Designing a minibinder against an ISL3 family transposase

The starting design is a helical minibinder of 78 residues, modelled with its second and third helices against an ISL3 family transposase from Pseudomonadota. All structures and outcomes here come from computer prediction, and real binding may differ.

Target sequence, possibly one domain of the protein: MTDFTLPLDITSLEITAQSIDSKGNITFTVVSTCSDTTCHNCGKLATKVYGSTPPRTIQHTSILDRKVYLQIRPVRYECEHCGSTTSELYDWCERNAKVTKALEEYIMRNLINSTIEDVSKKMKISYKTVASVVDREVSS

Starting binder: SFLREKEKILEEARKALNEGESPKRVVGKLIVGYLSLREKVKTPKEREEVKEKLELLIDAKYSGEDELYYKAIEELFQ

Computed backbone of the complex, before any changes:
Amino acid sequence: MTDFTLPLDITSLEITAQSIDSKGNITFTVVSTCSDTTCHNCGKLATKVYGSTPPRTIQHTSILDRKVYLQIRPVRYECEHCGSTTSELYDWCERNAKVTKALEEYIMRNLINSTIEDVSKKMKISYKTVASVVDREVSS
Amino acid sequence: SFLREKEKILEEARKALNEGESPKRVVGKLIVGYLSLREKVKTPKEREEVKEKLELLIDAKYSGEDELYYKAIEELFQ
Repeated sequence: MTDFTLPLDITSLEITAQSIDSKGNITFTVVSTCSDTTCHNCGKLATKVYGSTPPRTIQHTSILDRKVYLQIRPVRYECEHCGSTTSELYDWCERNAKVTKALEEYIMRNLINSTIEDVSKKMKISYKTVASVVDREVSS
Repeated sequence: SFLREKEKILEEARKALNEGESPKRVVGKLIVGYLSLREKVKTPKEREEVKEKLELLIDAKYSGEDELYYKAIEELFQ
């Protein structure tokens, strides 16, 4: 009996389930090991759990040429300093991104010598996803 | 054309920094600017410059270290 656990290279996550769909894409169901977050309103530490949000699906780097998705239910916190509620801020994913920072970095490095279309075709990542990584750099 | 576009990108970034925009936002402007600058490259020297500066900016962006954002910006302005 041999168990093998593939690392996600995200130390703040634990894998609780995994599945492979009919296209060969892998989904890991994950939970955060963190018990606090930074309040989006005041910047202070928020530790009081208020609830959770619907599941969020975030694309991660591929494994053996298979697309990998992380599925997580973000925890919401109440900031006892200012009274705002905030979803957990991840150090591995921008607040509204559909890709992990690791996949974003991989995309950006490939854009040094390739167009958005070329990266999209070669990496089998939608044009919209590649473009969104670049667009996030100019959003204000 | 390459030099003119590069100077425009740097001037806009310097203005943004002087107006108090965050280093993260300034690095983002420089990345997008240099990605667009690739279309103006005509020589191997220009191509290498764009590659080197993009690598520097991307290294800083994904380092997790705010200090490296300032260092990258300073190197582009030298």

From helix 2, binder Val32 and Leu35 rest against target Leu111, Val134, Glu137 and Val138. Binder Arg25 reaches target Ser140, while Arg38 hydrogen-bonds to the target backbone at Leu111, Ile112 and Ser114. From helix 3, binder Lys51, Leu54 and Ile58 gather around target Ile112. Binder Asp59 and Lys61 form salt bridges with target Arg109 and Glu137 respectively, and binder Tyr62 lies over target Glu104, Glu105 and Met108.

Every replacement is in the binder. Each mutant is made from, and compared with, the best design so far, called the working design.

Q: Should we prioritize R38I, I58E and Y62N when choosing which binders to make?

A: No, predicted binding falls steeply. The mutant has no reliable placement, so explanations are inferences from the old contacts. Isoleucine cannot supply Arg38's hydrogen bonds, glutamate brings charge beside target Met108 and Ile112, and asparagine lacks Tyr62's broad ring.

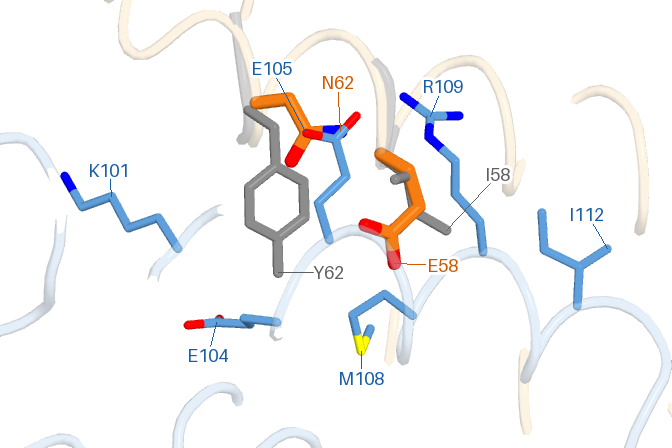
Y62N and I58E overlaid on the earlier pose near target Glu104, Met108 and Ile112, with old side chains gray, new ones orange and target residues blue. In every panel, a dashed line is a polar contact in that particular model; the text follows the consensus of the predictions, so the two can differ.

Q: Are R25S, G28D and L54M together harmful or helpful?

A: Very harmful, the prediction suggests, and the binding pose becomes uncertain. Binder Gly28 grazes target Glu137, so an aspartate there may be repelled. Serine shortens the reach toward target Ser140, and methionine alters the fit against target Ile112.

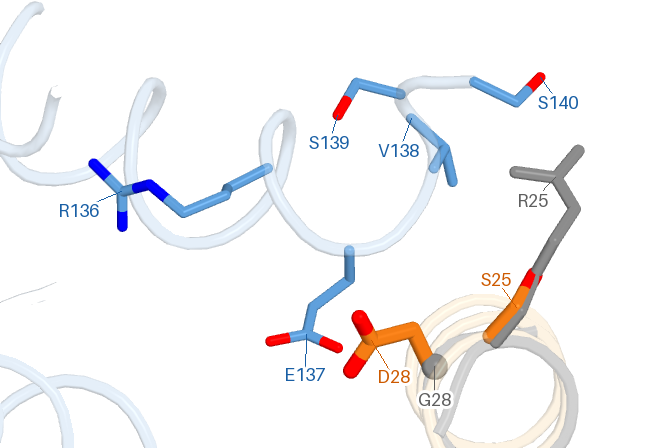
R25S and G28D overlaid on the earlier pose near target Glu137, Val138 and Ser140.

Q: Any binding penalty from V32Y, L35Y and Y62L?

A: Yes, a large predicted penalty. In helix 2, Tyr32 trades target Glu137 for Val134, and Tyr35 adds a hydrogen bond to the target's Met108 backbone. Leu62 keeps target Glu105 but loses Glu104 and Met108. The new bond may not repay that loss or the bulk of the added rings.

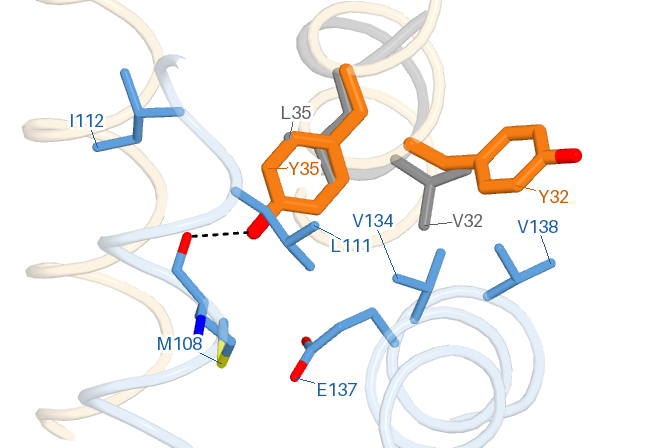
L35Y and V32Y beside target Met108, Leu111, Val134 and Val138.

Q: Do R38L, K61I and Y62D compromise binding relative to the working design?

A: Yes, severely in the model, which cannot settle on a pose. Leucine and isoleucine cannot make Arg38's backbone bonds or Lys61's salt bridge, and Asp62 would face target Glu104 and Glu105. Removing positive charge and adding negative charge probably suits this acidic patch poorly.

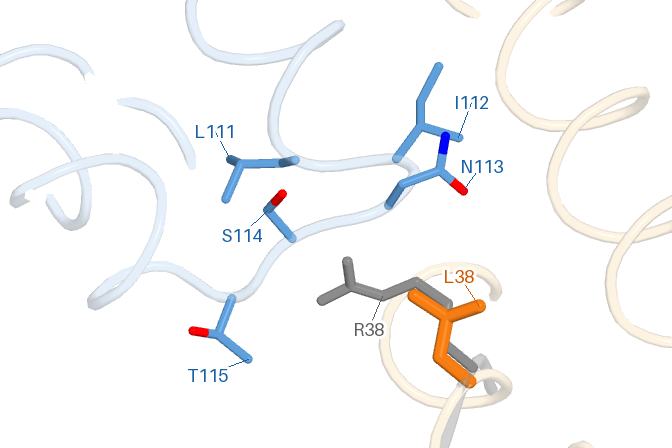
R38L overlaid on the earlier pose near target Leu111, Ile112 and Ser114.

Q: Do L10I, R38K and I58V bring a gain of affinity?

A: Yes, predicted affinity improves, and this becomes the working design. Lys38 still donates hydrogen bonds to the target backbone at Leu111 and Ser114, while the smaller Val58 retains target Met108, Arg109 and Ile112. Binder Ile31 now meets target Met108 and binder Glu55 meets target Ile112, though Tyr62 loses target Glu104. Ile10, in helix 1, stays off the interface. The helices may seat better, but no single replacement can take the credit.

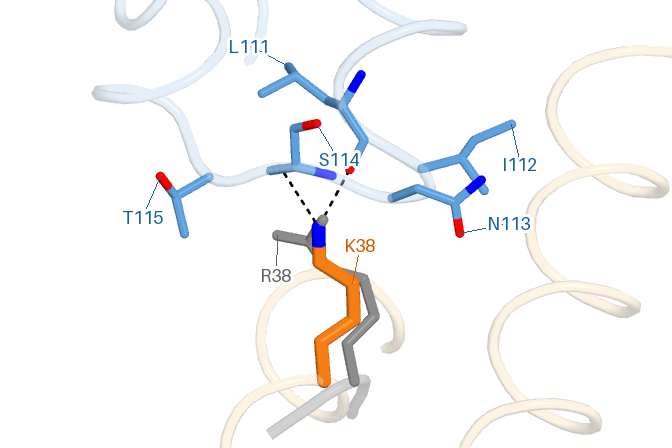
R38K beside target Leu111, Ile112 and Ser114.

Q: Does a mutant with K38E, K51Y and Y62F deserve priority?

A: No, binding is expected to fall. Tyr51 moves from target Asn113 to Ile112, and Phe62 regains target Glu104. Glu38, however, exchanges the backbone bonds at target Leu111 and Ser114 for one at Asn113, and binder Ile31, Val32 and Leu35 all lose contacts. Reversing the charge may unseat helix 2.

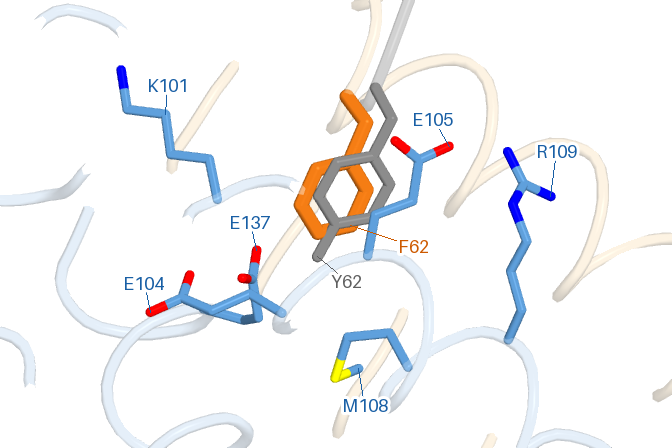
Y62F beside target Glu104, Glu105 and Met108.

Q: Do R25K, G28F and E55Q help or harm?

A: They harm predicted binding. Phe28 spreads across target Val134, Glu137 and Val138, but binder Val32 loses Glu137. Lys25 gives up arginine's hydrogen bond to target Ser140, and Gln55 only brushes target Ile112 and Arg109. The ring may displace useful contacts as it makes its own.

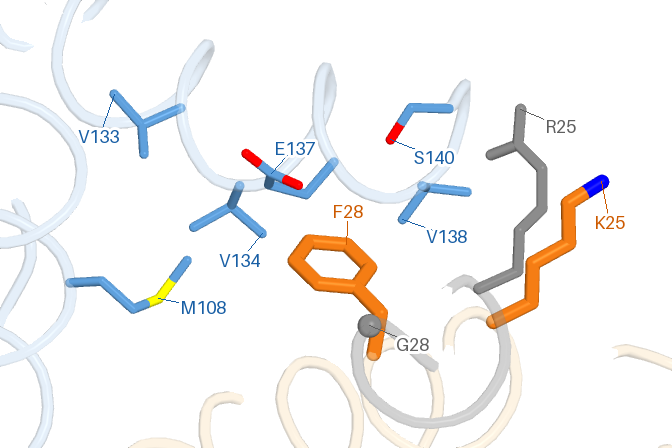
G28F and R25K beside target Val134, Glu137, Val138 and Ser140.

Q: Is there a binding cost to G28E, I31T and Y62F?

A: Yes, a heavy computed cost, with no dependable pose. Glu28 would set an acid beside target Glu137, and the polar Thr31 offers target Met108 less hydrophobic surface than isoleucine does. Phe62 keeps its ring and is the mildest change chemically.

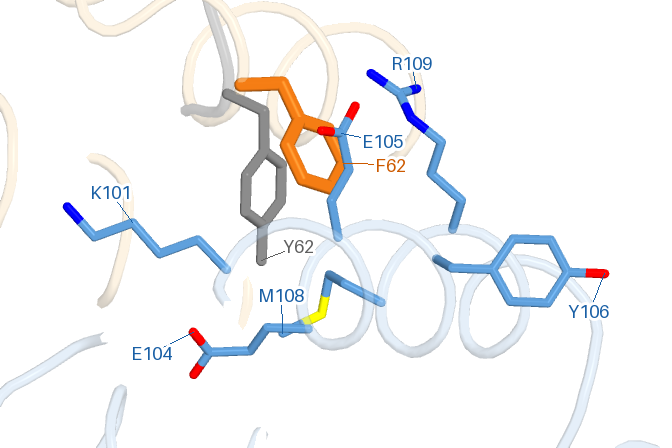
Y62F overlaid on the earlier pose near target Glu104, Glu105 and Met108.

Q: Is binding compromised by E55Y, K61A and Y62W?

A: Yes, badly, according to the prediction, and the binder's position is unresolved. Alanine removes Lys61's salt bridge to target Glu137. Tyr55 and Trp62 may also crowd helix 3 where it meets target Ile112, Glu105 and Met108.

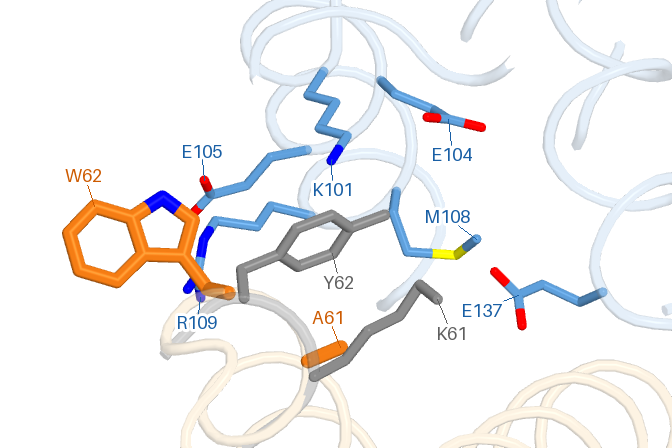
Y62W and K61A overlaid on the earlier pose near target Glu105, Met108 and Glu137.

Q: Is the combination of R25K, V58I and Y62F a gain in affinity?

A: No, predicted affinity is about unchanged, and the working design stays. Lys25 touches target Ser140 without the hydrogen bond, Ile58 keeps valine's partners, and Phe62 adds target Glu104 to Glu105 and Met108. These conservative replacements seem tolerable, which points suspicion at their companions in the earlier mutants.

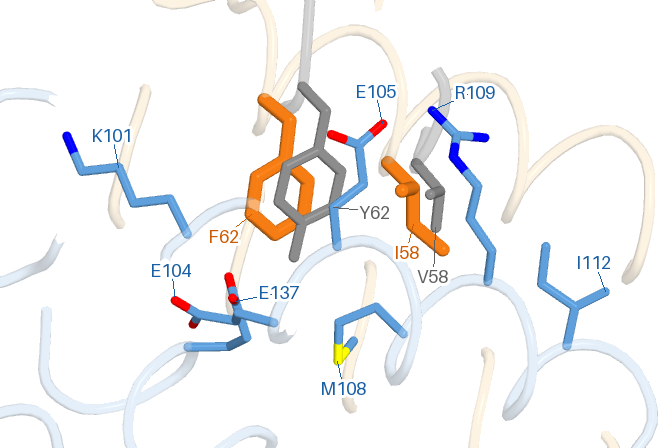
Y62F and V58I beside target Glu105, Met108, Arg109 and Ile112.

Q: Should K24R, K51I and E55Q move up our list to make?

A: Yes, predicted binding rises, and all are carried into the working design. Ile51 lies against target Ile112 as well as Asn113, a sensible place for a hydrophobic side chain. Binder Lys38 and Arg47 gain hydrogen bonds to the target backbone at Ile112 and Asn113 respectively. These gains may outweigh Gln55's lighter touch on Ile112 and the loss of Lys24's salt bridge to target Glu94.

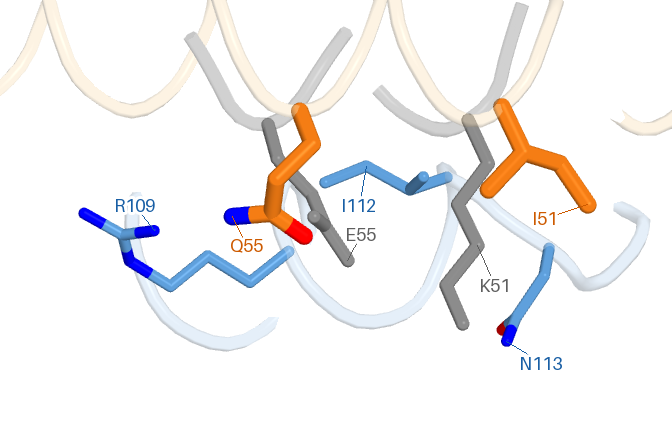
K51I and E55Q beside target Arg109, Ile112 and Asn113.

Q: Helpful or harmful: R47N, V58Y and Y62N?

A: Strongly harmful in the model, which finds no convincing pose. Asn47 may be too short to reach the target's Asn113 backbone. Tyr58 puts a large ring where valine fits against target Met108, Arg109 and Ile112, while Asn62 removes the neighboring ring.

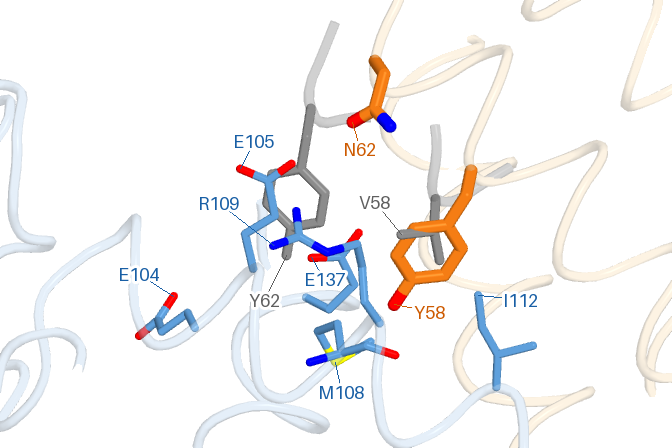
V58Y and Y62N overlaid on the earlier pose near target Glu105, Met108 and Ile112.

Q: Any penalty from R25K, P44G and Y69R?

A: None; the model predicts a bonus, and this becomes the working design. Lys25 shifts from target Ser140 to Ser139, binder Arg24 hydrogen-bonds to the Ser140 backbone, and binder Lys29 meets target Val138. Meanwhile binder Ile31 loses target Met108, and binder Arg47 and Ile51 lose their links to target Asn113. Gly44, in a loop, and Arg69, in helix 4, have no lasting target contact. Since R25K also appears in mutants that do not improve, the contacts cannot tell us which replacement matters.

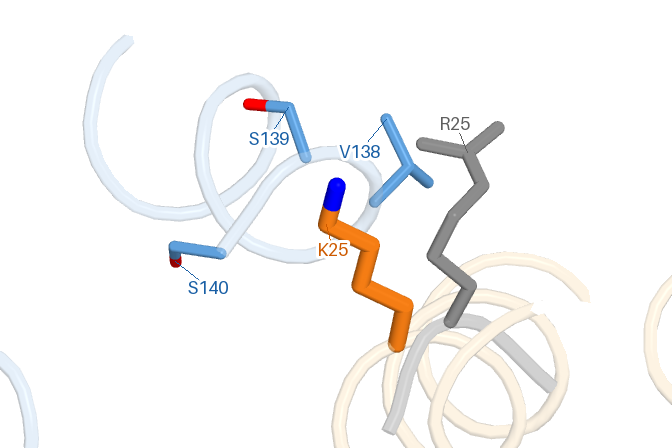
R25K beside target Val138, Ser139 and Ser140.

Q: Do R24H, V32F and D59G compromise the working design's binding?

A: Yes, predicted binding drops sharply. His24 lets go of target Ser140, and Gly59 loses the salt bridge to target Arg109. Phe32 trades target Glu137 for Val134, just as tyrosine does, and binder Lys29 loses target Val138. The ring's new contact seems poor compensation for the lost polar bonds.

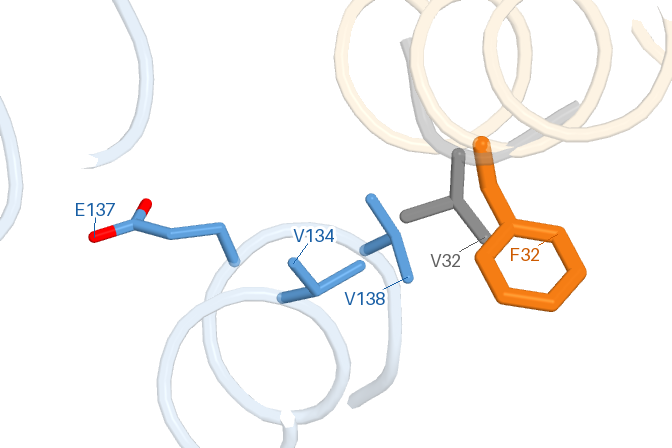
V32F beside target Val134, Glu137 and Val138.

Q: Do V32L, K38S and K61N raise affinity?

A: No, they greatly reduce predicted affinity. Leu32 keeps target Val138 but loses Glu137, and Ser38 leaves the target backbone altogether. Asn61 hydrogen-bonds to target Glu137 but cannot form a salt bridge. Binder Arg47 and Ile51 regain target Asn113, apparently too little to replace the lysines' reach and charge.

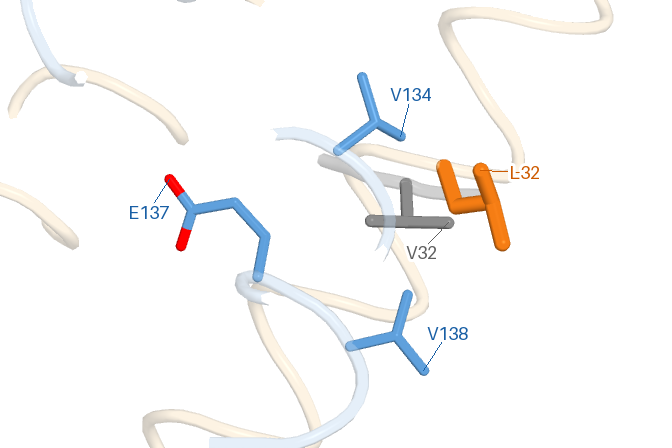
V32L beside target Val134, Glu137 and Val138.

Q: Should we give priority to G28E, L35Y and D59M?

A: No, binding is expected to be far weaker, and the pose is in doubt. Glu28 again risks repulsion from target Glu137, Tyr35 may overfill leucine's place between target Leu111 and Val134, and Met59 has no charge to pair with target Arg109.

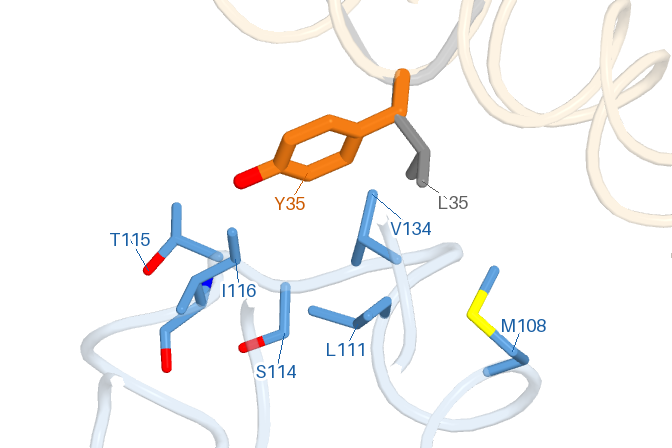
L35Y overlaid on the earlier pose near target Met108, Leu111 and Val134.

Q: Are R24N, K38Y and K61G harmful or helpful?

A: Very harmful, by prediction, with no trustworthy placement. Each removes a long, positive side chain that bonds to the target backbone: Arg24 at Ser140, Lys38 at Leu111, Ile112 and Ser114, and Lys61 at Glu137 and Ser140. Such groups suit the exposed carbonyls at helix ends, and the newcomers probably cannot stand in.

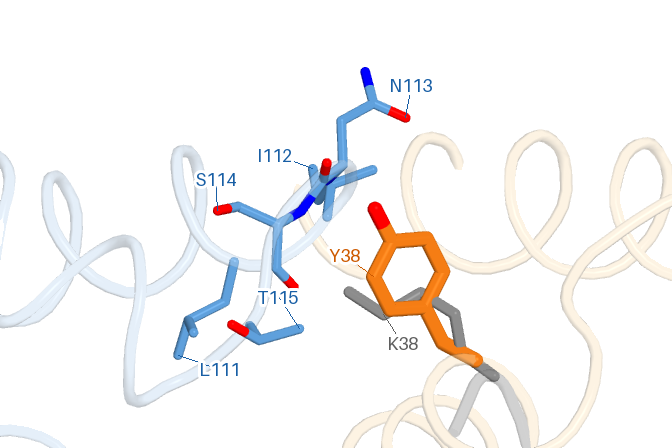
K38Y overlaid on the earlier pose near target Leu111, Ile112 and Ser114.

Q: Any binding penalty from V58E, K61N and Y62H?

A: Yes, the computed penalty is large. Glu58 keeps valine's partners, target Arg109 and Ile112, but sets a charge against the hydrophobic Ile112. Asn61 retains only a hydrogen bond to target Glu137. His62 bonds to target Glu105 but loses Met108 and Glu137. Binder Arg24 leaves target Ser140 for a salt bridge with Glu137, apparently without making up the difference.

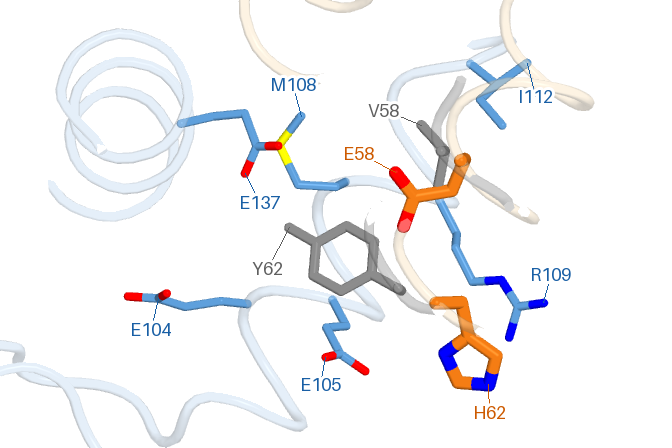
Y62H and V58E beside target Glu105, Met108, Ile112 and Glu137.

The best design overall carries L10I, K24R, R25K, R38K, P44G, K51I, E55Q, I58V and Y69R. Its predicted binding is far better than the starting design's, and its interface is modelled with confidence.

Final binder: SFLREKEKIIEEARKALNEGESPRKVVGKLIVGYLSLKEKVKTGKEREEVIEKLQLLVDAKYSGEDELRYKAIEELFQ

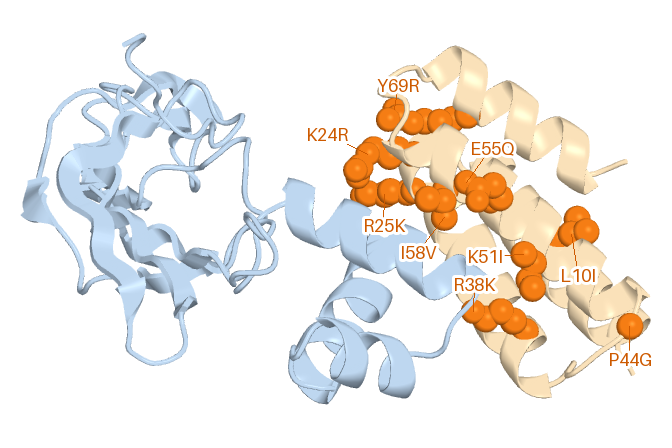
The whole final complex, with the target pale blue, the binder pale orange and side chains that differ from the start as orange spheres.

What does this target want? Because replacements always come in groups, the preferences are inferred from patterns. The predictions favor a center of modestly sized hydrophobic side chains: binder Val32 and Leu35 against target Val138, Val134 and Leu111, and binder Leu54 with valine or isoleucine at 58 against target Ile112. At binder position 62 they favor tyrosine, or perhaps phenylalanine, over target Glu105 and Met108.

Around that center, they favor long, positive side chains: lysine or arginine at binder position 38 for the target backbone from Leu111 to Ser114, Lys61 for target Glu137, and Arg24 with Lys25 for the target's terminal serines. Binder Asp59 supplies the opposite charge for target Arg109.

The predictions argue for keeping binder Gly28 and for avoiding larger residues at 32 and 35, an acid or a ring at 58, and loss of the charges at 38, 59 and 61. Adding bulk or an extra contact is no guarantee of better predicted binding.